Designing a nanobody against a YopX domain protein

A protein surface rich in polar and charged side chains poses a chemical problem: those groups are already well served by water, and a binder must repay the cost of displacing it. The site considered here, on a YopX domain-containing protein from Bacteroidota, combined an acidic helical face with neighboring strand and loop residues. The binder was a 113-residue nanobody (VHH).

Target sequence: MKTQSVWMSYDLGIKGDYPGLYKWLDTNEAKECGNSVTYFKYKFSSDVMTELINDLQENIEFKNGDRVYAIFKHKNNDGKISTVGKFIIGNRKASPWEGYAPIDEDILDQ

Starting design: DVQLVESGGGLVQPGGSLRLSCAASESGFFSKSAAWYRQGPGEQRELVAVIFSKGVISYADSVKGRFTISRDNAKNMVYLLMSNLRPEDTAVYYCNRKWQNPWGQGTQVTVSS

Modelled complex:
Amino acid sequence: MKTQSVWMSYDLGIKGDYPGLYKWLDTNEAKECGNSVTYFKYKFSSDVMTELINDLQENIEFKNGDRVYAIFKHKNNDGKISTVGKFIIGNRKASPWEGYAPIDEDILDQ
Amino acid sequence: DVQLVESGGGLVQPGGSLRLSCAASESGFFSKSAAWYRQGPGEQRELVAVIFSKGVISYADSVKGRFTISRDNAKNMVYLLMSNLRPEDTAVYYCNRKWQNPWGQGTQVTVSS
């Protein structure tokens, strides 16, 4: 049996299906990690991303604009482990902090 | 509470085939997801195969190409066709939705020469 540690954030808006999400999280023994962030060990057969996405979609009524971001370790075909972070429901939006840092003007390396 | 009844297990030689069946007492129980699990002696229960509501199927690496999950929503049944069986497939097999309570008694599959 395979398990995968997953850190997951959710952005469902005020009318989101929190009852469905909270039931799913409790069923998966998730731990609270701050505002809208949770941790759980996910049990899967072979492809954690495919199974997690379909599992969430079966149990939670996602609306347009809802987003879920997941972070987990992925073992590639040669056995190396990398950290994967991606939106598994919805899409990345423009970052609200974009432009706050000064632009470095004197970079000469391409 | 829903009752889950697994059947179709038995003793079979390596290379043989078996077809497991599962009935749920509650209509529509398998309409979202249906899955097969197995548990060998002294081992934890492991997910063998799952079919999701959209028809997406996932198999454990150890059984890919040999096992086929299917369901019949009209009969509220889920099936596991096992072919080219190996001694390491020996276990009690359970059906359910993905990682849900309650569980049935299971059906024993024994692969032995």

All structures and binding changes described here were computed, and none was observed experimentally. Residues were numbered sequentially along each chain, without an antibody numbering scheme. Every mutation was made in the binder, and each candidate was built on and compared with the working design, the best one up to that point.

1. The first candidate carried p.Tyr59Ser in CDR2. The starting design could not be placed reliably on the target, so Tyr59 had no assignable partners. Predicted binding showed a gain, and the candidate became the working design. Ser59 formed a backbone hydrogen bond to target Ser46. Since that bond involved the main chain, the smaller side chain probably helped by allowing a closer approach.

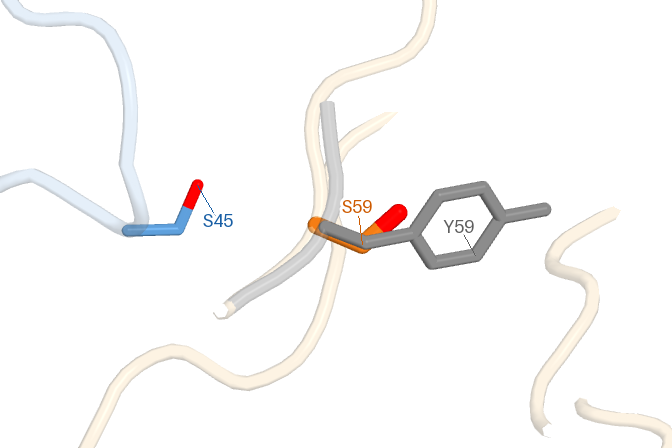
The site of p.Tyr59Ser near target Ser45, with the old side chain gray, the new one orange and target residues blue. In every panel, a dashed line is a polar contact in that particular model; the discussion ignores those that don't recur across predictions.

2. The mutation p.Phe52Lys replaced a CDR2 ring that lay against target Glu51, Asn54, Asp55 and Glu58. The predicted effect was strongly unfavorable, and no dependable binding geometry remained. A positive charge might seem suited to such acidic neighbors, but a flexible lysine apparently could not replace the ring's broad, flat surface.

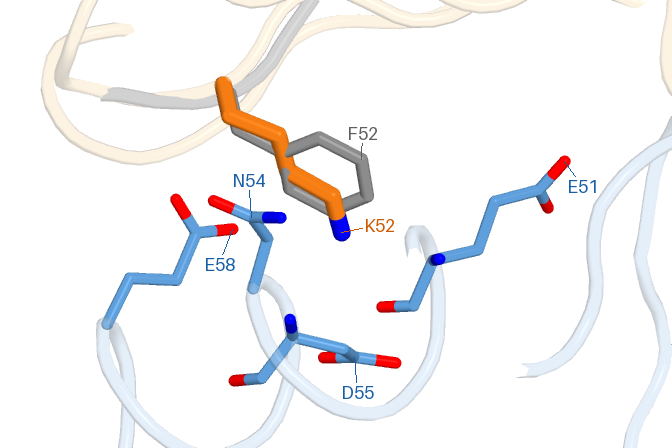
The p.Phe52Lys variant overlaid on the earlier pose, with target Glu51, Asn54, Asp55 and Glu58.

3. This candidate combined p.Ser53Met and p.Ser58Thr in CDR2. Binder Ser53 had made backbone and side-chain hydrogen bonds to target Glu58, while binder Ser58 had hydrogen-bonded to target Ser45, Ser46 and Glu51. Modelled association was favored over the working design, and both mutations were carried forward. Met53 kept the backbone bond and rested against target Glu58. Thr58 kept the bonds to Ser45 and Glu51, lost that to Ser46, and added contact with target Thr50. Elsewhere, binder Ser33 lost its backbone bond to Glu58. Added packing may have outweighed the lost bonds, though neither mutation could be credited separately.

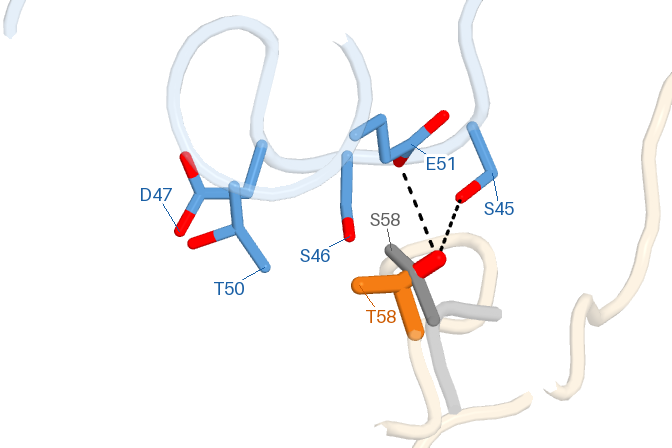
The site of p.Ser58Thr, with target Ser45, Ser46, Asp47, Thr50 and Glu51.

4. In CDR1, p.Ser33His altered a serine that only grazed target Glu58. Swapping in histidine was predicted to leave a much weaker binder, whose position on the target was uncertain. Light contact did not necessarily mean spare room, and the imidazole ring may have crowded the target helix.

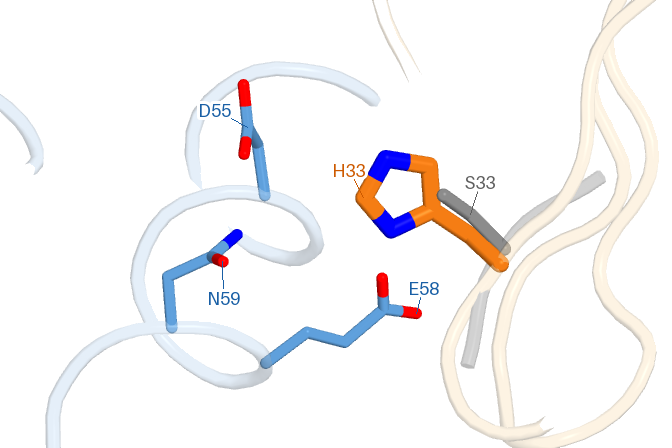
The site of p.Ser33His, with target Asp55, Glu58 and Asn59.

5. The mutation p.Phe52Asn exchanged the ring, then resting on target Glu51, Asn54 and Glu58, for a short amide. Computed binding showed a large loss, and the complex had no well-defined arrangement. Asparagine could in principle hydrogen-bond to these residues, but it probably covered too little of the helix.

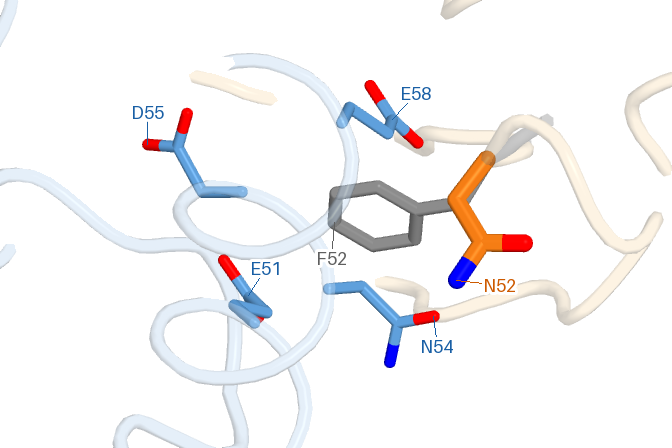
The p.Phe52Asn variant superposed on the earlier pose, beside target Glu51, Asn54, Asp55 and Glu58.

6. With p.Phe52Leu, an aliphatic side chain replaced the ring facing target Glu51, Asn54 and Glu58. The prediction was strongly unfavorable, with no trustworthy placement of the binder. Hydrophobicity alone seemed insufficient: branched leucine lacked both the flat face and the weakly positive rim that can suit an aromatic ring to nearby carboxylates.

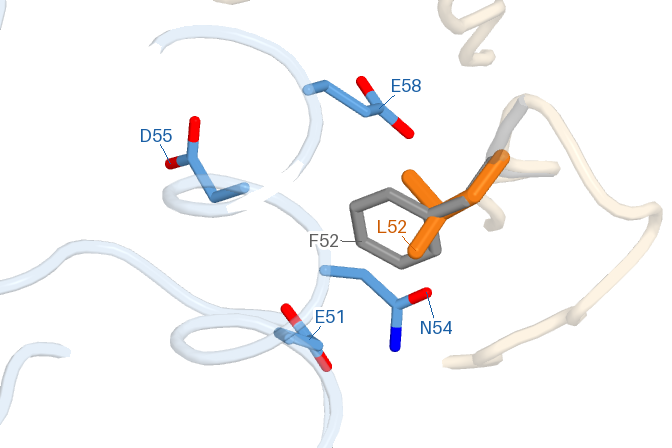
The p.Phe52Leu variant laid over the earlier pose, with target Glu51, Asn54, Asp55 and Glu58.

7. The mutation p.Ser31Ile changed a CDR1 residue that had no persistent contact with the target. Predicted association was about on par with the working design, which was retained. Ile31 likewise found no steady partner, although binder Glu46 came to touch target Met1. Position 31 probably lay too far from the target to matter much.

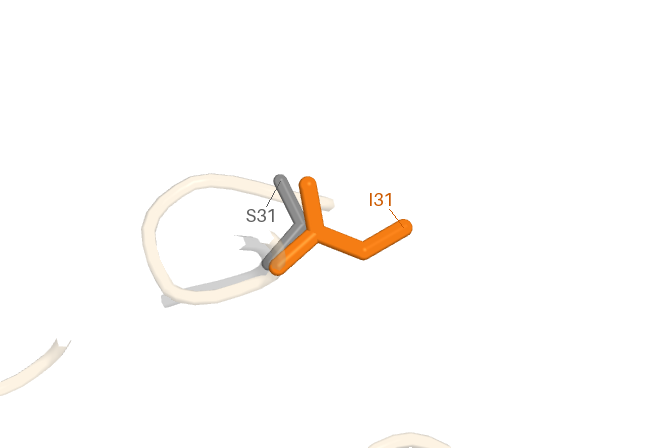
The site of p.Ser31Ile, with no target residue near enough to be drawn.

8. This candidate paired p.Ser33Thr with p.Phe52Trp. Ser33 had brushed target Glu58, and Phe52 had covered target Glu51, Asn54 and Glu58. Together, the swaps gave a much weaker binder in the model. Thr33 made backbone and side-chain hydrogen bonds to Glu58, and Trp52 extended the ring's contacts to target Asp55, but binder Thr58 lost its bond to target Ser45. The added bulk may have shifted CDR2, although this candidate alone could not assign responsibility.

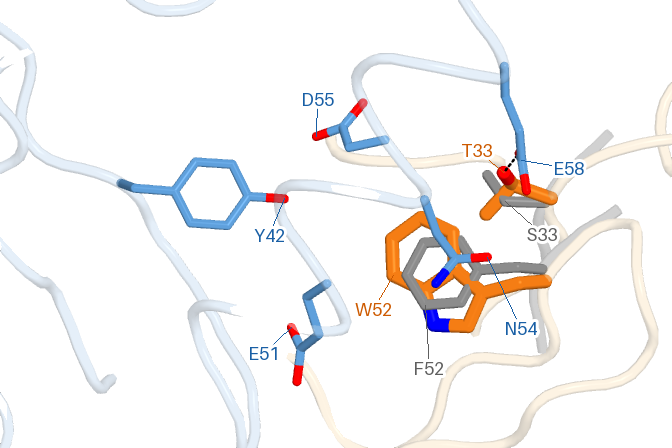
The sites of p.Ser33Thr and p.Phe52Trp, with target Tyr42, Glu51, Asn54, Asp55 and Glu58.

9. The mutation p.Lys54Leu replaced a CDR2 lysine in marginal contact with target Gln57. Binding was predicted to fall relative to the working design. Leu54 made no lasting contact, and so small a change in contacts explained little. Lysine may have contributed longer-range attraction to the acidic helix.

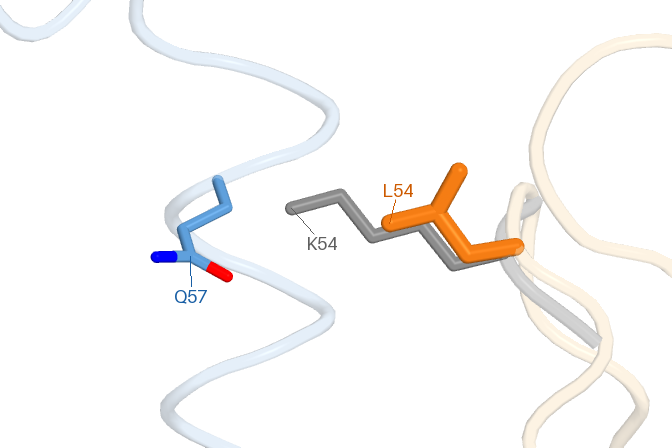
The site of p.Lys54Leu, with target Gln57.

10. Here p.Phe52Trp was made alone, enlarging the ring that sat on target Glu51, Asn54 and Glu58. The computed effect was unfavorable. Trp52 also reached target Asp55, but binder Val56 lost contact with target Asn54, and binder Thr58 lost its bonds to target Ser45 and Glu51. The indole apparently preserved aromatic packing while displacing its neighbors. The loss was smaller than in candidate 8, suggesting that Thr33 had added a penalty there despite its hydrogen bonds.

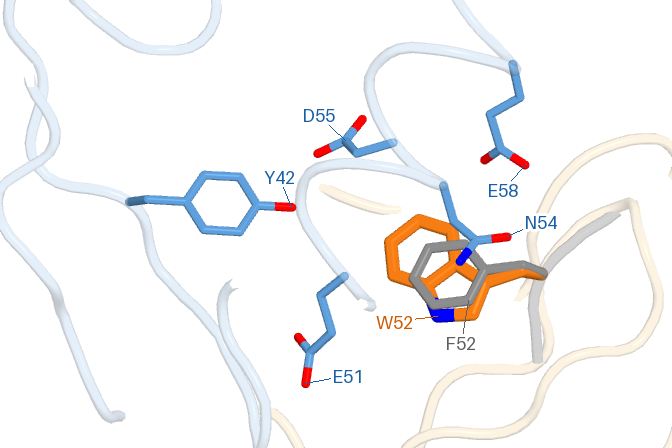
The site of p.Phe52Trp, with target Tyr42, Glu51, Asn54, Asp55 and Glu58.

11. The mutation p.Phe52Arg put a guanidinium group in place of the ring contacting target Glu51, Asn54 and Glu58. Modelled association was heavily disfavored, and the binding mode could not be established. Although planar and able to form salt bridges, the group sat on a long, flexible chain and was probably costly to desolvate.

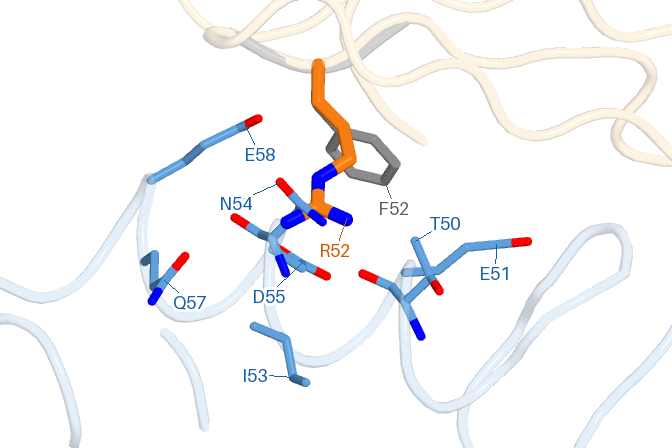
The p.Phe52Arg variant overlaid on the earlier pose, among target residues including Glu51, Asn54, Asp55 and Glu58.

12. With p.Phe52Gly, the side chain lying on target Glu51, Asn54 and Glu58 was removed altogether. The swap left a far weaker predicted binder with no settled orientation. Glycine could not have clashed with the target, so the likely causes were lost packing and a looser backbone.

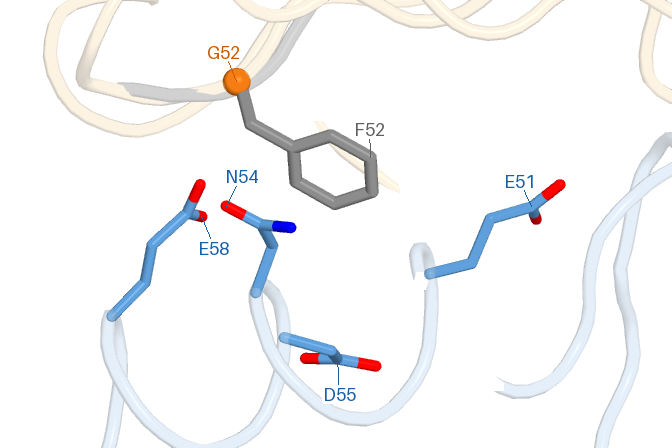
The p.Phe52Gly variant superposed on the earlier pose, with target Glu51, Asn54, Asp55 and Glu58.

13. The mutation p.Ser33Asn placed an amide where serine had lightly touched target Glu58. The result was a large loss in predicted binding, without a reliable model of the complex. Histidine, threonine and asparagine could all donate hydrogen bonds, but all were larger than serine, which pointed to a size limit.

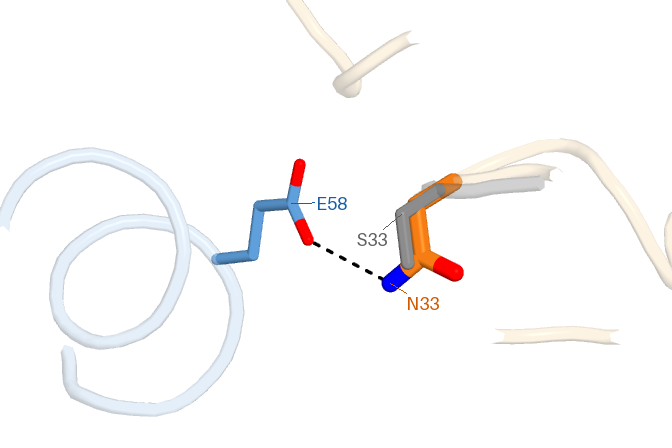
The site of p.Ser33Asn, with target Glu58.

14. This candidate combined p.Ser59Ile with p.Lys98Glu in CDR3. Binder Ser59 had made the backbone bond to target Ser46. Lys98 had hydrogen-bonded to target Tyr42 and the backbone of target Lys43, and formed a salt bridge with target Asp55. The pair was predicted to be strongly unfavorable, leaving the binder's placement unresolved. Charge reversal near Asp55 and renewed bulk at position 59 were both plausible causes, and neither was isolated.

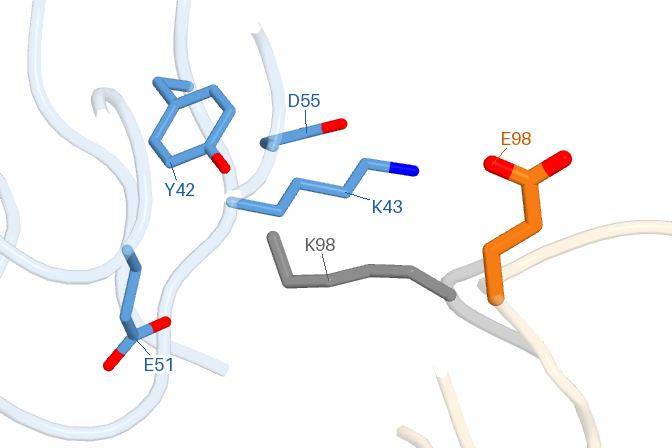
The variant containing p.Lys98Glu laid over the earlier pose, with target Tyr42, Lys43, Glu51 and Asp55.

15. The mutation p.Trp99Gln replaced a CDR3 indole that leaned on target Met1 and Lys43. Computed association was favored, and this candidate became the working design. Gln99 lay against target Thr27. In the binder framework, Tyr37 now contacted target Met1, and Arg45 formed a main-chain hydrogen bond with it. Binder Ser33 regained its backbone bond to target Glu58, while binder Asp61 lost a salt bridge to target Lys2. Removing the indole probably let the target's N-terminus settle against the framework.

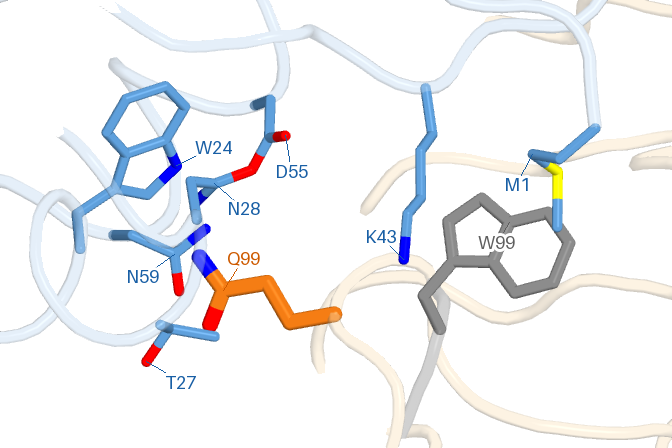
The site of p.Trp99Gln, with target residues including Met1, Trp24, Thr27, Asn28 and Lys43.

16. The mutations p.Lys32Gln and p.Lys54Tyr were made together. In CDR1, Lys32 had rested on target Glu58 and hydrogen-bonded to its backbone, while Lys54 had only skimmed target Gln57. The swaps were predicted to leave a much weaker binder, and no convincing pose emerged. Losing positive charge beside the acidic helix was a possible cause, consistent with candidate 9, but the individual effects were unknown.

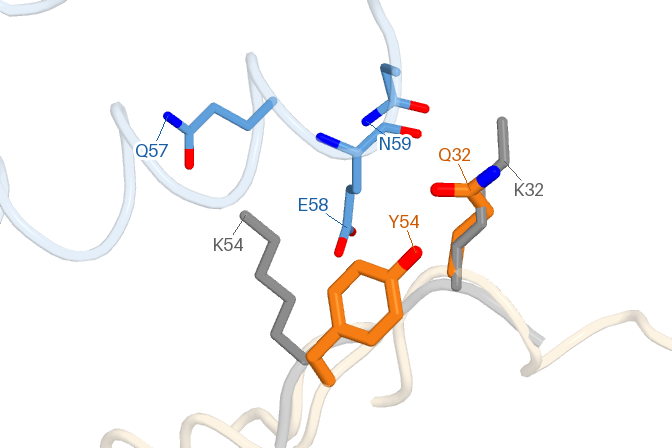
The variant with p.Lys32Gln and p.Lys54Tyr overlaid on the earlier pose, near target Gln57, Glu58 and Asn59.

17. This candidate joined p.Phe52Ser to p.Gln100Tyr in CDR3. Phe52 had by then been lying on target Glu51, Asn54 and Asp55, and Gln100 had been at the fringe of target Met1 and Lys43. Modelled binding showed a large loss, and the docking geometry was uncertain. Earlier results made the missing ring a likely cause, leaving the effect of Tyr100 undetermined.

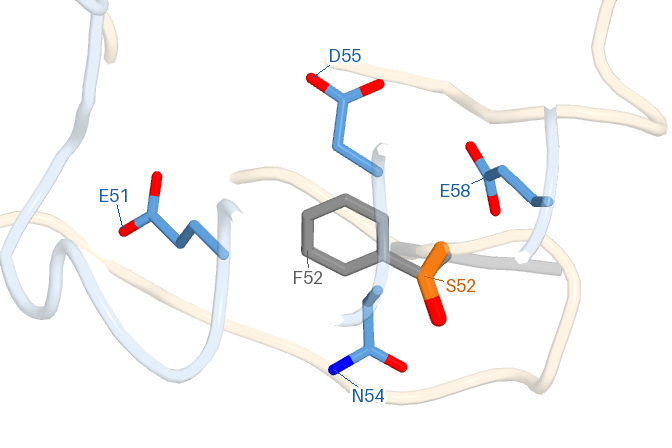
The variant containing p.Phe52Ser superposed on the earlier pose, with target Glu51, Asn54, Asp55 and Glu58.

18. Here p.Phe52Ser was paired with p.Ser59Leu, changing both the ring on target Glu51, Asn54 and Asp55 and the serine bonded through the backbone to target Ser46. The prediction was strongly unfavorable, with no credible arrangement of the two proteins. Loss of the ring could have sufficed, so this said little about leucine at position 59.

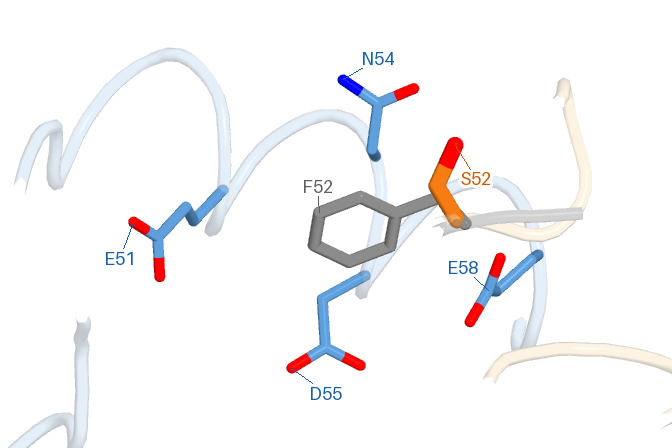
The site of p.Phe52Ser in this variant, laid over the earlier pose with target Glu51, Asn54, Asp55 and Glu58.

19. This candidate carried p.Lys32Pro and p.Thr58Glu. Binder Lys32 had engaged the surface and backbone of target Glu58, and binder Thr58 had hydrogen-bonded to target Ser45 and Glu51. Predicted association was strongly disfavored, and the binder could not be positioned with confidence. Proline may have distorted CDR1, and the new carboxylate may have been repelled by target Glu51, but the two effects could not be separated.

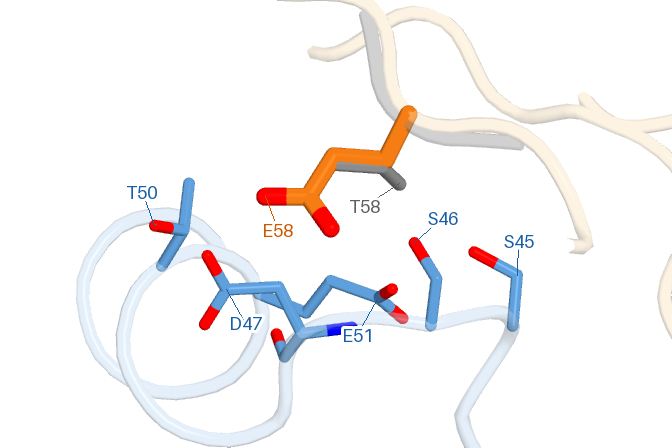
The variant containing p.Thr58Glu overlaid on the earlier pose, with target Ser45, Ser46, Asp47, Thr50 and Glu51.

The best design overall was candidate 15, carrying p.Ser53Met, p.Ser58Thr, p.Tyr59Ser and p.Trp99Gln. It was predicted to bind far better than the starting design, with a confidently modelled interface.

Final design: DVQLVESGGGLVQPGGSLRLSCAASESGFFSKSAAWYRQGPGEQRELVAVIFMKGVITSADSVKGRFTISRDNAKNMVYLLMSNLRPEDTAVYYCNRKQQNPWGQGTQVTVSS

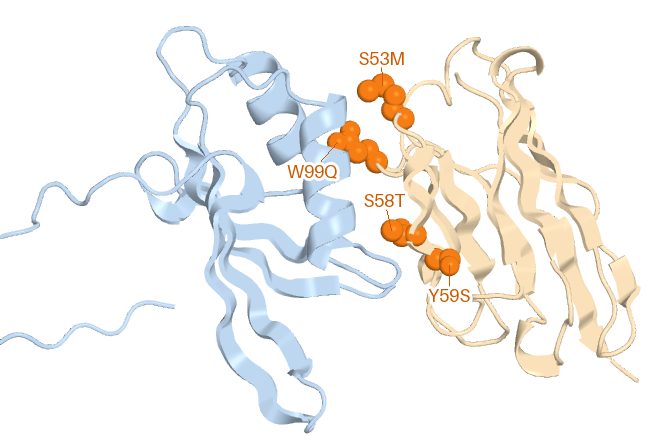
The whole final complex, with the target pale blue, the binder pale orange and side chains that differ from the start shown as orange spheres.

Against the target helix, the predictions favored phenylalanine at binder position 52, covering Glu51, Asn54 and Asp55, with binder Val56 alongside. Every replacement tried there did worse, and tryptophan cost the least. Target Glu58 was held by binder Lys32, Ser33 and Met53, and position 33 appeared to need a side chain as small as serine.

Along the target's loop and strand, the favored design offered compact hydroxyl residues at binder positions 58 and 59, hydrogen-bonded to Ser45, Ser46 and the helix residue Glu51. Binder Leu47 lay on target Phe44 and Ser45, and binder Lys98 donated hydrogen bonds to target Tyr42 and Lys43. Glutamine was preferred to tryptophan at position 99, apparently leaving target Met1 room to meet binder Tyr37 and Arg45.

The predictions argued against replacing Phe52, enlarging Ser33, placing tyrosine at 59 or exchanging Lys54 for leucine. More tentatively, because the evidence came from paired mutations, they also disfavored removing Lys32 or adding acidic residues at 58 and 98. Overall, they favored close shape matching and well-placed hydrogen bonds, with positive charge retained around the aromatic contact at position 52.